Substitutions in a minibinder against an Hcp1 family type VI secretion system effector from Rhodothermales

Target sequence: MPTPIYMSINDGSVQGSVDIAGREGTVEIIEMDHNVHIPTDIHSGRSSGVRQHGRMTVRAAIDKATPYLYKAVTEGETYDTVKFSFFQIDDTGTEVEYYTILIERVKVAEVKLDVPNVKNVEKEHYPHMVEYSFVYGKITWTWNDGTLEHTDDWVAAR

Starting binder sequence: SDSLDALMALSDEEFLSIFYAAMQRVLDARAASGDDDSSDYLSPEEMERLFERMLEEAERMQQ

The two are predicted to dock like this:
Amino acid sequence: MPTPIYMSINDGSVQGSVDIAGREGTVEIIEMDHNVHIPTDIHSGRSSGVRQHGRMTVRAAIDKATPYLYKAVTEGETYDTVKFSFFQIDDTGTEVEYYTILIERVKVAEVKLDVPNVKNVEKEHYPHMVEYSFVYGKITWTWNDGTLEHTDDWVAAR
Amino acid sequence: SDSLDALMALSDEEFLSIFYAAMQRVLDARAASGDDDSSDYLSPEEMERLFERMLEEAERMQQ
Repeated sequence: MPTPIYMSINDGSVQGSVDIAGREGTVEIIEMDHNVHIPTDIHSGRSSGVRQHGRMTVRAAIDKATPYLYKAVTEGETYDTVKFSFFQIDDTGTEVEYYTILIERVKVAEVKLDVPNVKNVEKEHYPHMVEYSFVYGKITWTWNDGTLEHTDDWVAAR
Repeated sequence: SDSLDALMALSDEEFLSIFYAAMQRVLDARAASGDDDSSDYLSPEEMERLFERMLEEAERMQQ
């Protein structure tokens, strides 16, 4: 049974609706789509540039953070950090954080709401209607046992 | 602004209730227009109207 990802916006300055001890004010995320790739020139057969980072795109339920994130798109607001925390259930049945992704120098590129395909909207039918897309200058992946961590400050590298 | 504060003052249940009511108004407006260009997503204009409606209702609930 997968556990959700918890998104902390700008070290909690924008509050989501999560009310779990130790995770208060985060946003519950159910899907993440992200990539990093190196463009390849098909005519020369060489890699034709430096790595490029795709947007960090996530799917969530509507919550109190949503109006603030929408405002951030329309006003061009920048966040210092957005952190995604991944949890798993250990042998005692306790949820423990095991993996994090931290993005820095973040802008909200897009907020999208799904259009329900029914005549009447009931909240239990469409719990995860929001997609947030972020662009960032720096990303850090960390396995919380401390043995694996990688940082890519890819905007500043040029 | 004061209007976003009104949204934050709501319980989670109240927030979701006004969200779904505002979304229903968007769907009703699409149906009434007969417009067949509906996307799988709300347009920017629909998003703005939805959040404006939510803010109005939140303020009404405050008094």

All structures and binding effects described here are predicted by computation, not measured in a laboratory.

Step 1. S39W + Y41W — predicted call: much worse than the starting design. Both positions lie in the binder's loop between helices 2 and 3. Trp39, like the serine before it, only grazes target Val115. Trp41 keeps the tyrosine's contact with target Lys112 but trades Asp114 for Leu113, and binder Met23 loses target Pro116. The bulky indoles may disturb the fit nearby, though their effects cannot be separated.

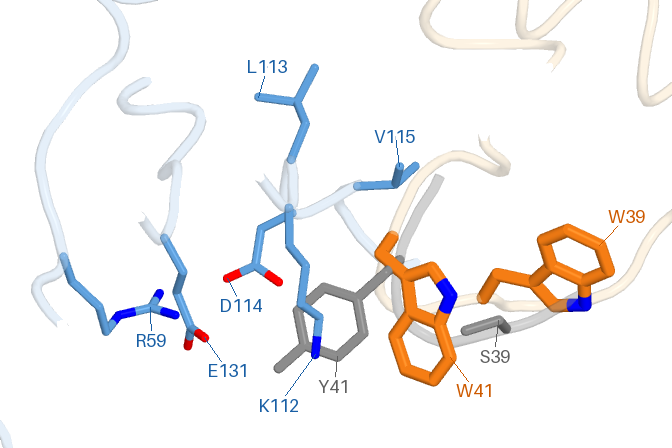
Y41W and S39W near target Lys112, Leu113, Asp114 and Val115, with old side chains in gray, new ones in orange and target residues in blue. Each close-up shows one of several predicted models, with close polar atoms joined by dashes; the text follows the consensus of the predictions, so the two can differ.

Step 2. The M8Y + D12W + M23R + Q24K variant's predicted affinity for the target decreases sharply. It cannot be docked reliably, so only the old contacts offer clues. In the binder's helix 1, Met8 lies against target Lys64 and Tyr68. In helix 2, Asp12 forms a salt bridge with target Lys64, Met23 covers Pro116 and Val121, and Gln24 hydrogen-bonds to the backbone of Lys119 and Val121. Placing a charged arginine on that nonpolar patch is one plausible cost.

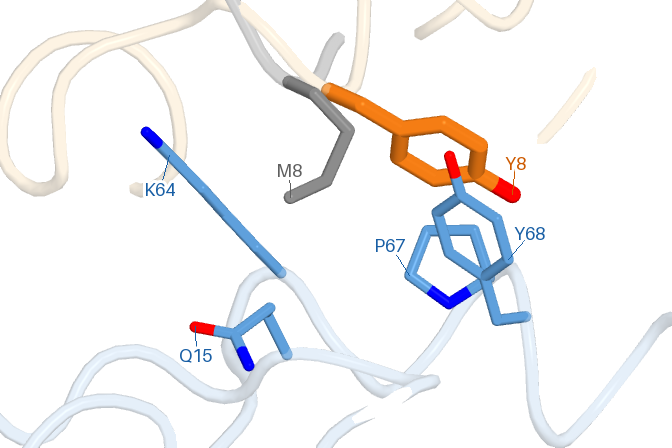
M8Y near target Gln15, Lys64, Pro67 and Tyr68, with the variant overlaid on the earlier design's pose.

Step 3. Against the target, the L4V + D35G + D40K variant is predicted to perform on par with the running best, still the starting design. Val4, in binder helix 1, keeps the leucine's contacts with target Pro67 and Tyr68 and adds Lys71, while binder Asp5 gains a hydrogen bond to Tyr68. In the binder's loop, position 35 has no lasting contact either way, and Tyr41 loses target Asp114. Position 40 bonds to target Val115 backbone to backbone, which may explain why its charge can be reversed. The set is not kept.

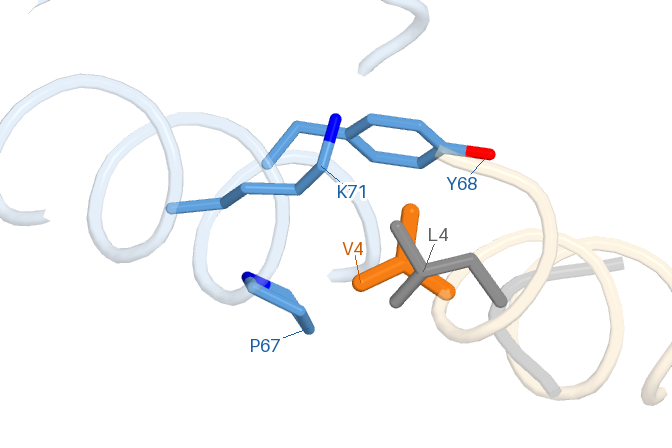
L4V beside target Pro67, Tyr68 and Lys71.

Step 4. If D12W + L27Y + D40V + Y41I were made, binding would be expected to be severely compromised. The model finds no dependable placement. The set removes binder Asp12's salt bridge to target Lys64, enlarges Leu27 in helix 2 where it meets target Pro116, and puts β-branched residues in the loop that follows target residues 112 to 115. Crowding or an altered loop shape could be responsible.

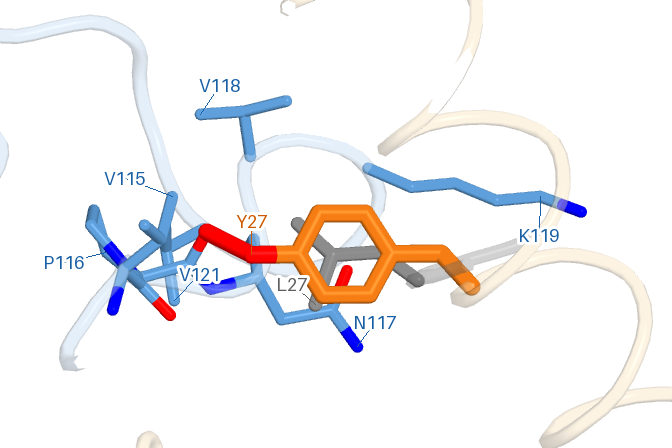
L27Y near target Val115, Pro116, Val118 and Val121.

Step 5. D2L + L4V + F19Y + D40K on the binder: predicted binding up versus the running best. Val4 and Lys40 behave as in step 3, and binder Asp5 again bonds to target Tyr68. Position 2, near the N-terminus, has no steady contact before or after. In helix 2, Phe19 touches target Ile62 and Met129, whereas Tyr19 keeps Ile62 and both contacts and hydrogen-bonds to His128. A hydroxyl that finds a partner while the ring stays packed is an attractive explanation, but F19Y is not tested alone. All four substitutions carry forward.

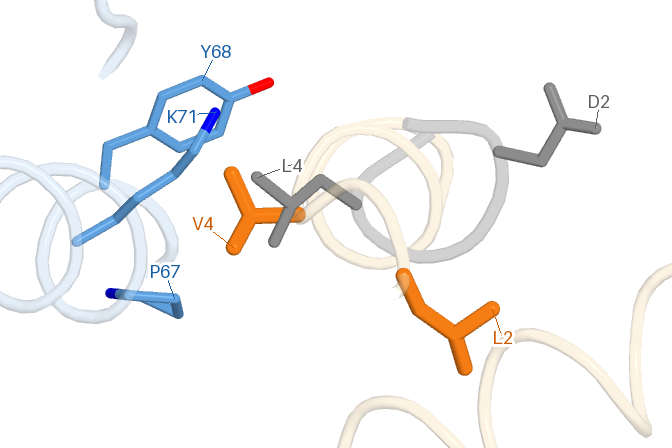
L4V and D2L with target Pro67, Tyr68 and Lys71.

Step 6. L7D + F15L + Y41N is evaluated for its effect on binding, and the predicted call is strongly unfavorable. No trustworthy complex emerges. In the running best, Leu7 of binder helix 1 and Phe15 of helix 2 both meet target Pro67, with Phe15 also spanning Ile62, Asp63 and Lys64. Binder Tyr41 lies over target Lys112 and Asp114. Adding a charge beside the proline while removing aromatic rings probably strips away too much nonpolar surface.

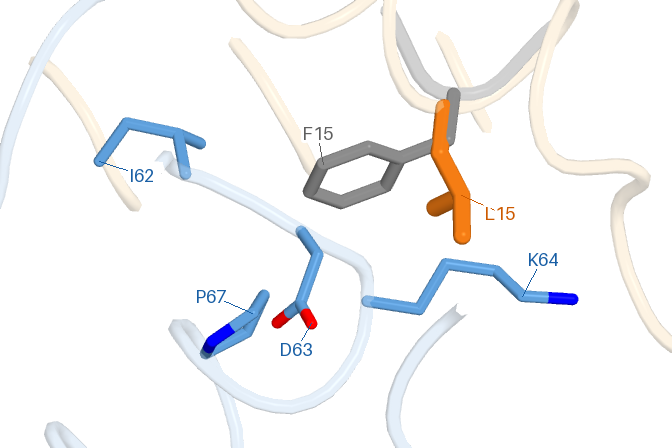
F15L near target Ile62, Asp63, Lys64 and Pro67, with the variant superposed on the earlier design's pose.

Step 7. L10N + E48K + F51E — predicted call: much worse. The variant's position on the target is uncertain. Binder Leu10, between helices 1 and 2, normally bonds to target Lys64 through its backbone. In helix 3, Glu48 only skims target Tyr70, but Phe51 rests against Thr66, Pro67 and Tyr70 on the target's helix. A glutamate is costly to bury there, making F51E a likely but unproven cause.

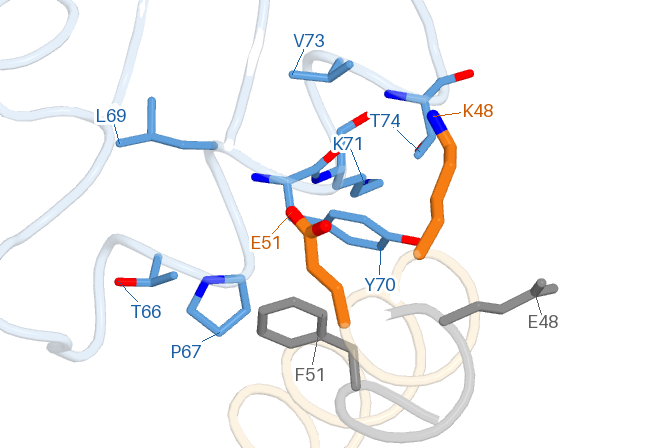
F51E and E48K near target Thr66, Pro67, Tyr70 and Lys71, with the variant overlaid on the earlier design's pose.

Step 8. The D12N + Y20R variant's predicted affinity for the target is maintained. Both changes are in binder helix 2. Asn12 gives up the salt bridge to target Lys64 but still hydrogen-bonds to Ser17, now at its backbone. Tyr20 lies against target Val121 and His128, whereas Arg20 keeps Val121, adds His125 and bonds to the backbone of Val121, Glu124 and His125. Binder Arg30 also settles against target Val115. Gains and losses may cancel, and the pair is not kept.

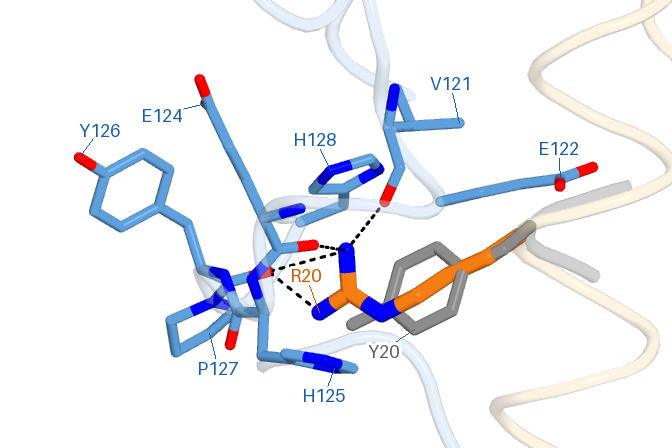
Y20R beside target Val121, Glu124, His125 and His128.

Step 9. Against the target, the D5N + F15V + Y20F variant is predicted to perform far worse than the running best. Its binding mode is unresolved. The set alters binder Asp5, which bonds to target Tyr68, and removes the hydroxyl of Tyr20 near target Val121 and His128. It also shortens binder Phe15 to a valine that probably cannot span target Ile62 to Pro67. That reading fits the leucine of step 6, although both steps include other changes.

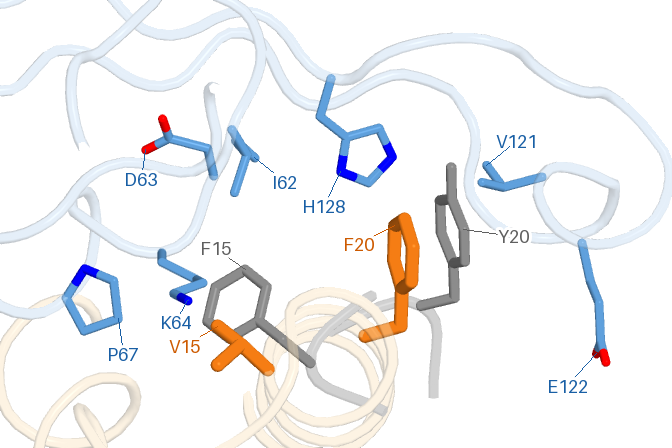
F15V and Y20F with target Ile62, Lys64, Pro67, Val121 and His128.

Step 10. If D5K + L7Y + Y20H were made, binding would be expected to suffer badly. Binder Lys5 loses the aspartate's hydrogen bond to target Tyr68. Tyr7 adds Tyr68 to its contact with target Pro67, but binder Val4 loses Pro67 and Met8 loses both its backbone bond and its packing with target Lys64. The larger ring may be levering helix 1 out of place. Binder His20 keeps target Val121 and exchanges His128 for Glu122, and Arg30 gains target Val115.

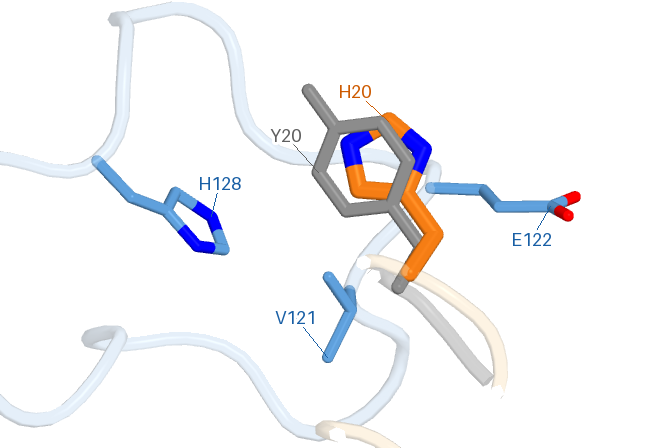
Y20H beside target Val121, Glu122 and His128.

Step 11. Y20F + R30W + F51A on the binder: predicted binding far down versus the running best. No reliable complex is modelled. Binder Tyr20 again loses its hydroxyl, and a bulky indole replaces Arg30, which only brushes target Val115 from helix 2. Alanine at binder position 51 probably leaves a gap against target Thr66, Pro67 and Tyr70. Together with step 7, this suggests that the position needs nonpolar bulk.

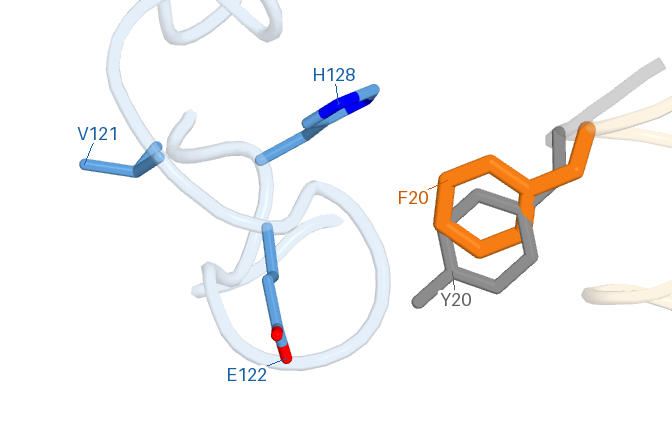
Y20F near target Val121, Glu122 and His128.

Step 12. D12G + Y19L + Q24W + S39F is evaluated for its effect on binding, and the predicted call is strongly unfavorable. The model cannot place the variant with confidence. The set removes the side chains through which binder Asp12 bonds to target Ser17 and Lys64, Tyr19 to His128, and Gln24 to the backbone of Lys119 and Val121. Glycine may also loosen helix 2, and Phe39 adds bulk to the binder's loop. No single cause can be picked out.

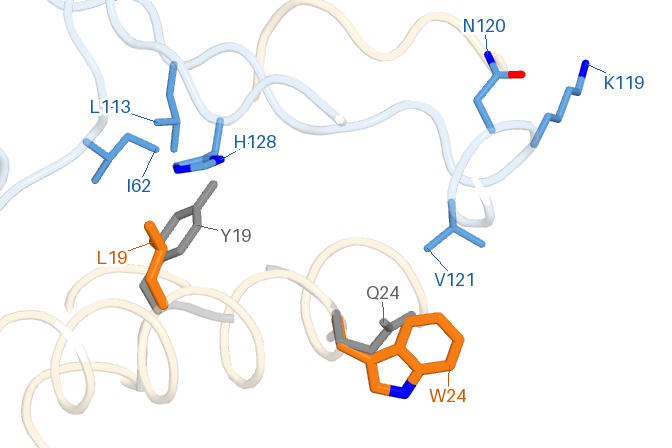
Y19L and Q24W near target Ile62, Lys119, Val121 and His128.

Step 13. L7S + Y20L + Q24L + L42E — predicted call: much worse. No convincing docked structure results. Polar residues replace binder Leu7, which covers target Pro67, and Leu42, a loop residue that lies against target Val115 and pairs its backbone with Leu113. Meanwhile, leucines at binder positions 20 and 24 offer no side-chain hydrogen bonds to the target backbone around Val121. The chemistry appears mismatched in both directions.

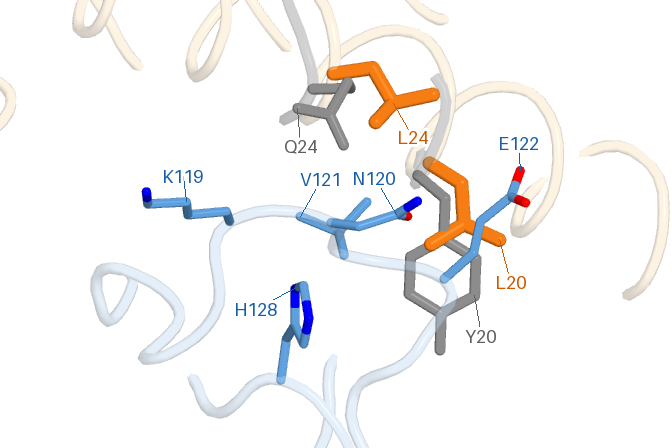
Y20L and Q24L near target Lys119, Val121 and His128, with the variant superposed on the earlier design's pose.

Step 14. The M23W + P44I variant's predicted affinity for the target decreases steeply. Its pose is left in doubt. Binder Met23 fits among target Leu113, Pro116 and Val121, where a flexible chain may suit better than a broad, rigid indole. Binder Pro44 has little contact with target Tyr70, but it sits at the start of helix 3, so replacing it could affect the binder's own shape.

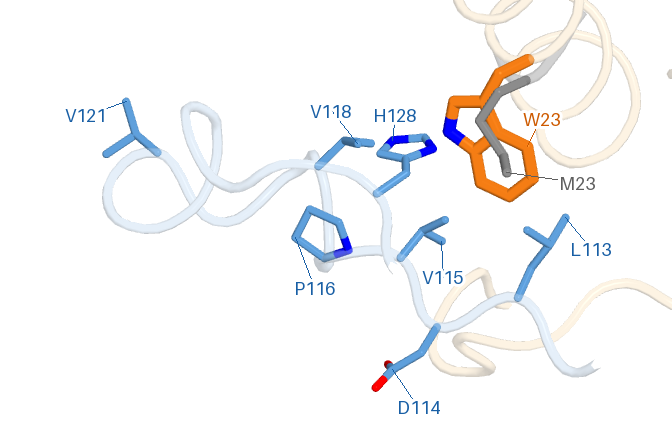
M23W among target Leu113, Pro116 and Val121.

Step 15. Against the target, the M8A + S39A + L55I variant is predicted to perform better than the running best. Binder Ala8 gives up the methionine's packing with target Gln15 and Lys64, yet keeps the backbone bond to Lys64 and the contact with Tyr68. The long side chain thus seems dispensable. Binder Ala39 still only grazes target Val115, and position 55 in helix 3 has no lasting target contact. The contacts do not explain the gain. All three substitutions carry forward.

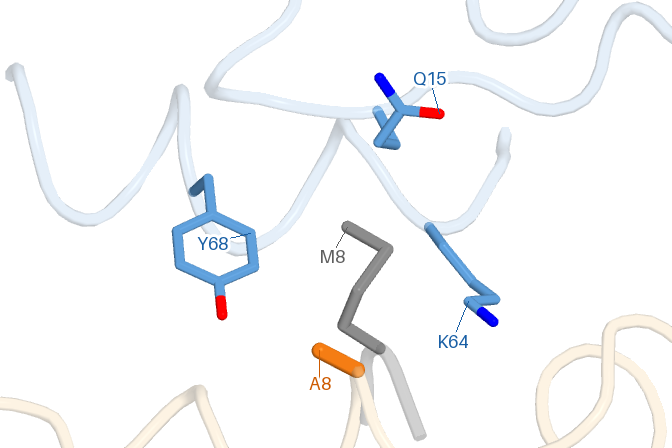
M8A beside target Gln15, Lys64 and Tyr68.

Step 16. If A9P + Y20R were made, binding would be expected to improve. Binder Pro9, like the alanine, has no steady target contact, but it may stiffen the turn after helix 1. Binder Arg20 exchanges the tyrosine's contact with target His128 for packing against Val121 and a hydrogen bond to its backbone. Binder Tyr41 and Phe51 gain target Leu113 while Met23 loses it, Ala8 loses target Tyr68, and Asp12 loses its salt bridge to Lys64. Y20R is also part of the neutral step 8, so the gain cannot be assigned to arginine alone. Both substitutions carry forward.

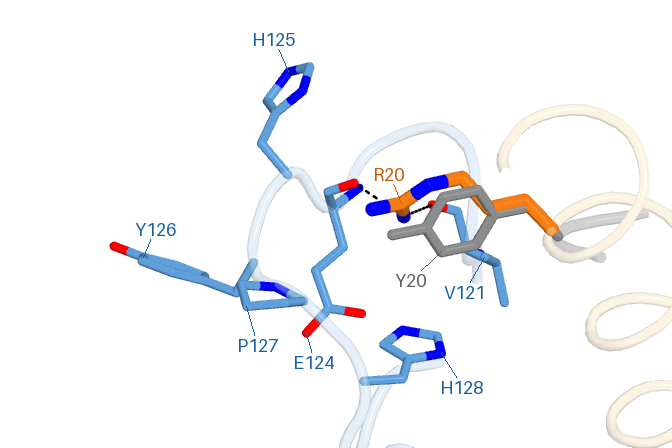
Y20R with target Val121, Glu124, His125 and His128.

Step 17. L2D + Y41A on the binder: predicted binding far down versus the running best. The variant has no well-defined placement. In the running best, binder Leu2 now reaches target Tyr70, and Tyr41 lies across Lys112, Leu113 and Asp114. Because the starting design docks with aspartate at position 2, loss of the tyrosine ring is the likelier cause.

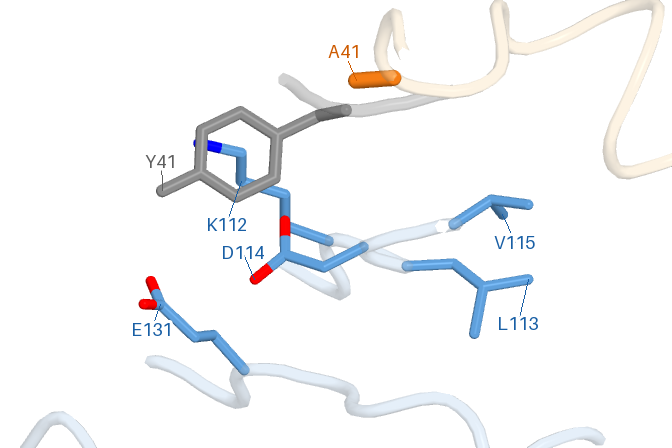
Y41A near target Lys112, Leu113 and Asp114.

Step 18. L10M + Y19Q + L27A + L50F is evaluated for its effect on binding, and the predicted call is strongly unfavorable. The complex is not modelled with any certainty. Glutamine can still hydrogen-bond, but it lacks the ring that binder Tyr19 sets against target Ile62 and His128. Binder Ala27 is probably too short to cover target Pro116. Binder Leu10 bonds through its backbone and Leu50, in helix 3, hardly reaches target Leu113, so those substitutions may matter more for internal packing.

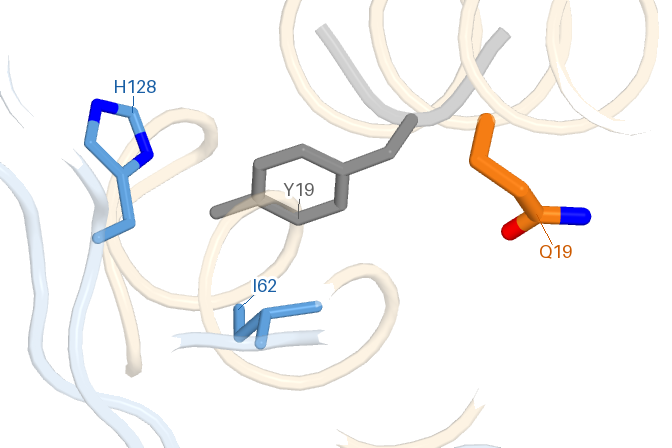
Y19Q near target Ile62 and His128, with the variant overlaid on the earlier design's pose.

Step 19. D12L + L16M + Q24N + M47F — predicted call: much worse. In binder helix 2, Leu12 touches target Ser17 without the aspartate's hydrogen bond, and Met16 makes fuller contact with target Ile62. Asn24, one methylene shorter than glutamine, loses the bonds to the backbone of target Lys119 and Val121. In helix 3, Phe47 keeps the methionine's contacts with target Tyr70, Val111 and Leu113, but binder Tyr41 and Phe51 lose Leu113 as Met23 regains it. Lost hydrogen bonds and disturbed packing may both contribute.

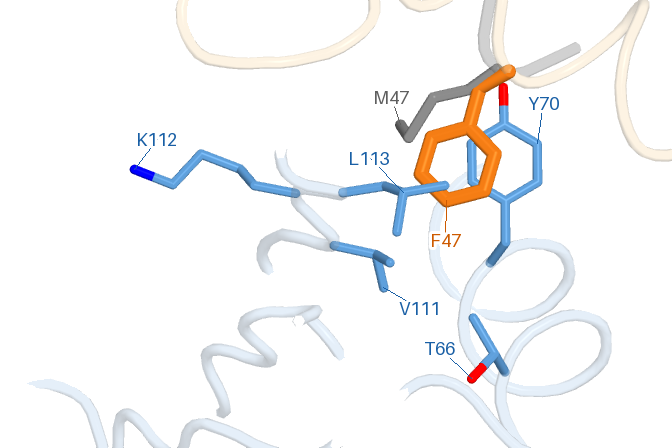
M47F near target Tyr70, Val111 and Leu113.

The best design overall is that of step 16, which carries D2L + L4V + M8A + A9P + F19Y + Y20R + S39A + D40K + L55I. Its interface is modelled with confidence, and it is predicted to bind far better than the starting design.

Final binder sequence: SLSVDALAPLSDEEFLSIYRAAMQRVLDARAASGDDDSAKYLSPEEMERLFERMIEEAERMQQ

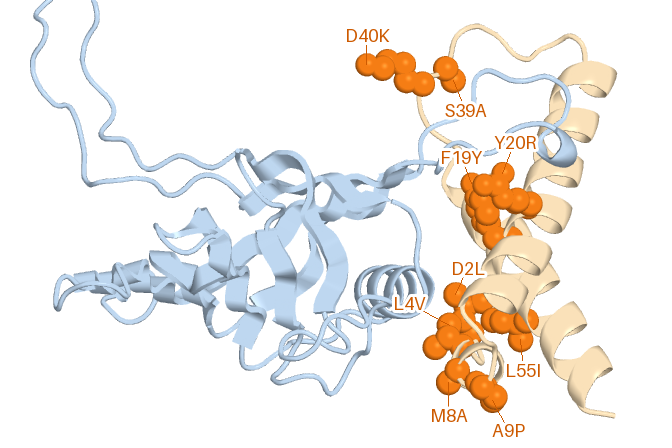
The whole final complex, with the target in pale blue, the binder in pale orange and the side chains that differ from the start as orange spheres.

Since every step combines substitutions, the preferences at single positions remain inferences. Around target Pro67, Tyr68 and Tyr70, the predictions favor close nonpolar packing: aliphatic residues at binder positions 2, 4 and 7, phenylalanine at 15 and 51, and methionine at 47. Along target residues 112 to 116, they favor a loop that pairs backbone to backbone through binder positions 40 and 42, supported by Tyr41 and Leu42, with Met23 and Leu27 covering target Pro116.

At the polar sites, the predictions favor side chains with the reach to form hydrogen bonds: binder Tyr19 to target His128, Gln24 to the backbone of Lys119 and Val121, Arg20 to the backbone of Val121, Asp5 to Tyr68 and Asp12 to Ser17. Binder positions 8 and 10 hold target Lys64 through their backbones, so alanine suffices at 8, and the salt bridge to Lys64 appears optional. The predictions disfavor charges on the nonpolar patches, shrinking the aromatic residues at binder positions 15, 19, 41 and 51, shortening Gln24, and adding bulky rings where a smaller side chain already fits.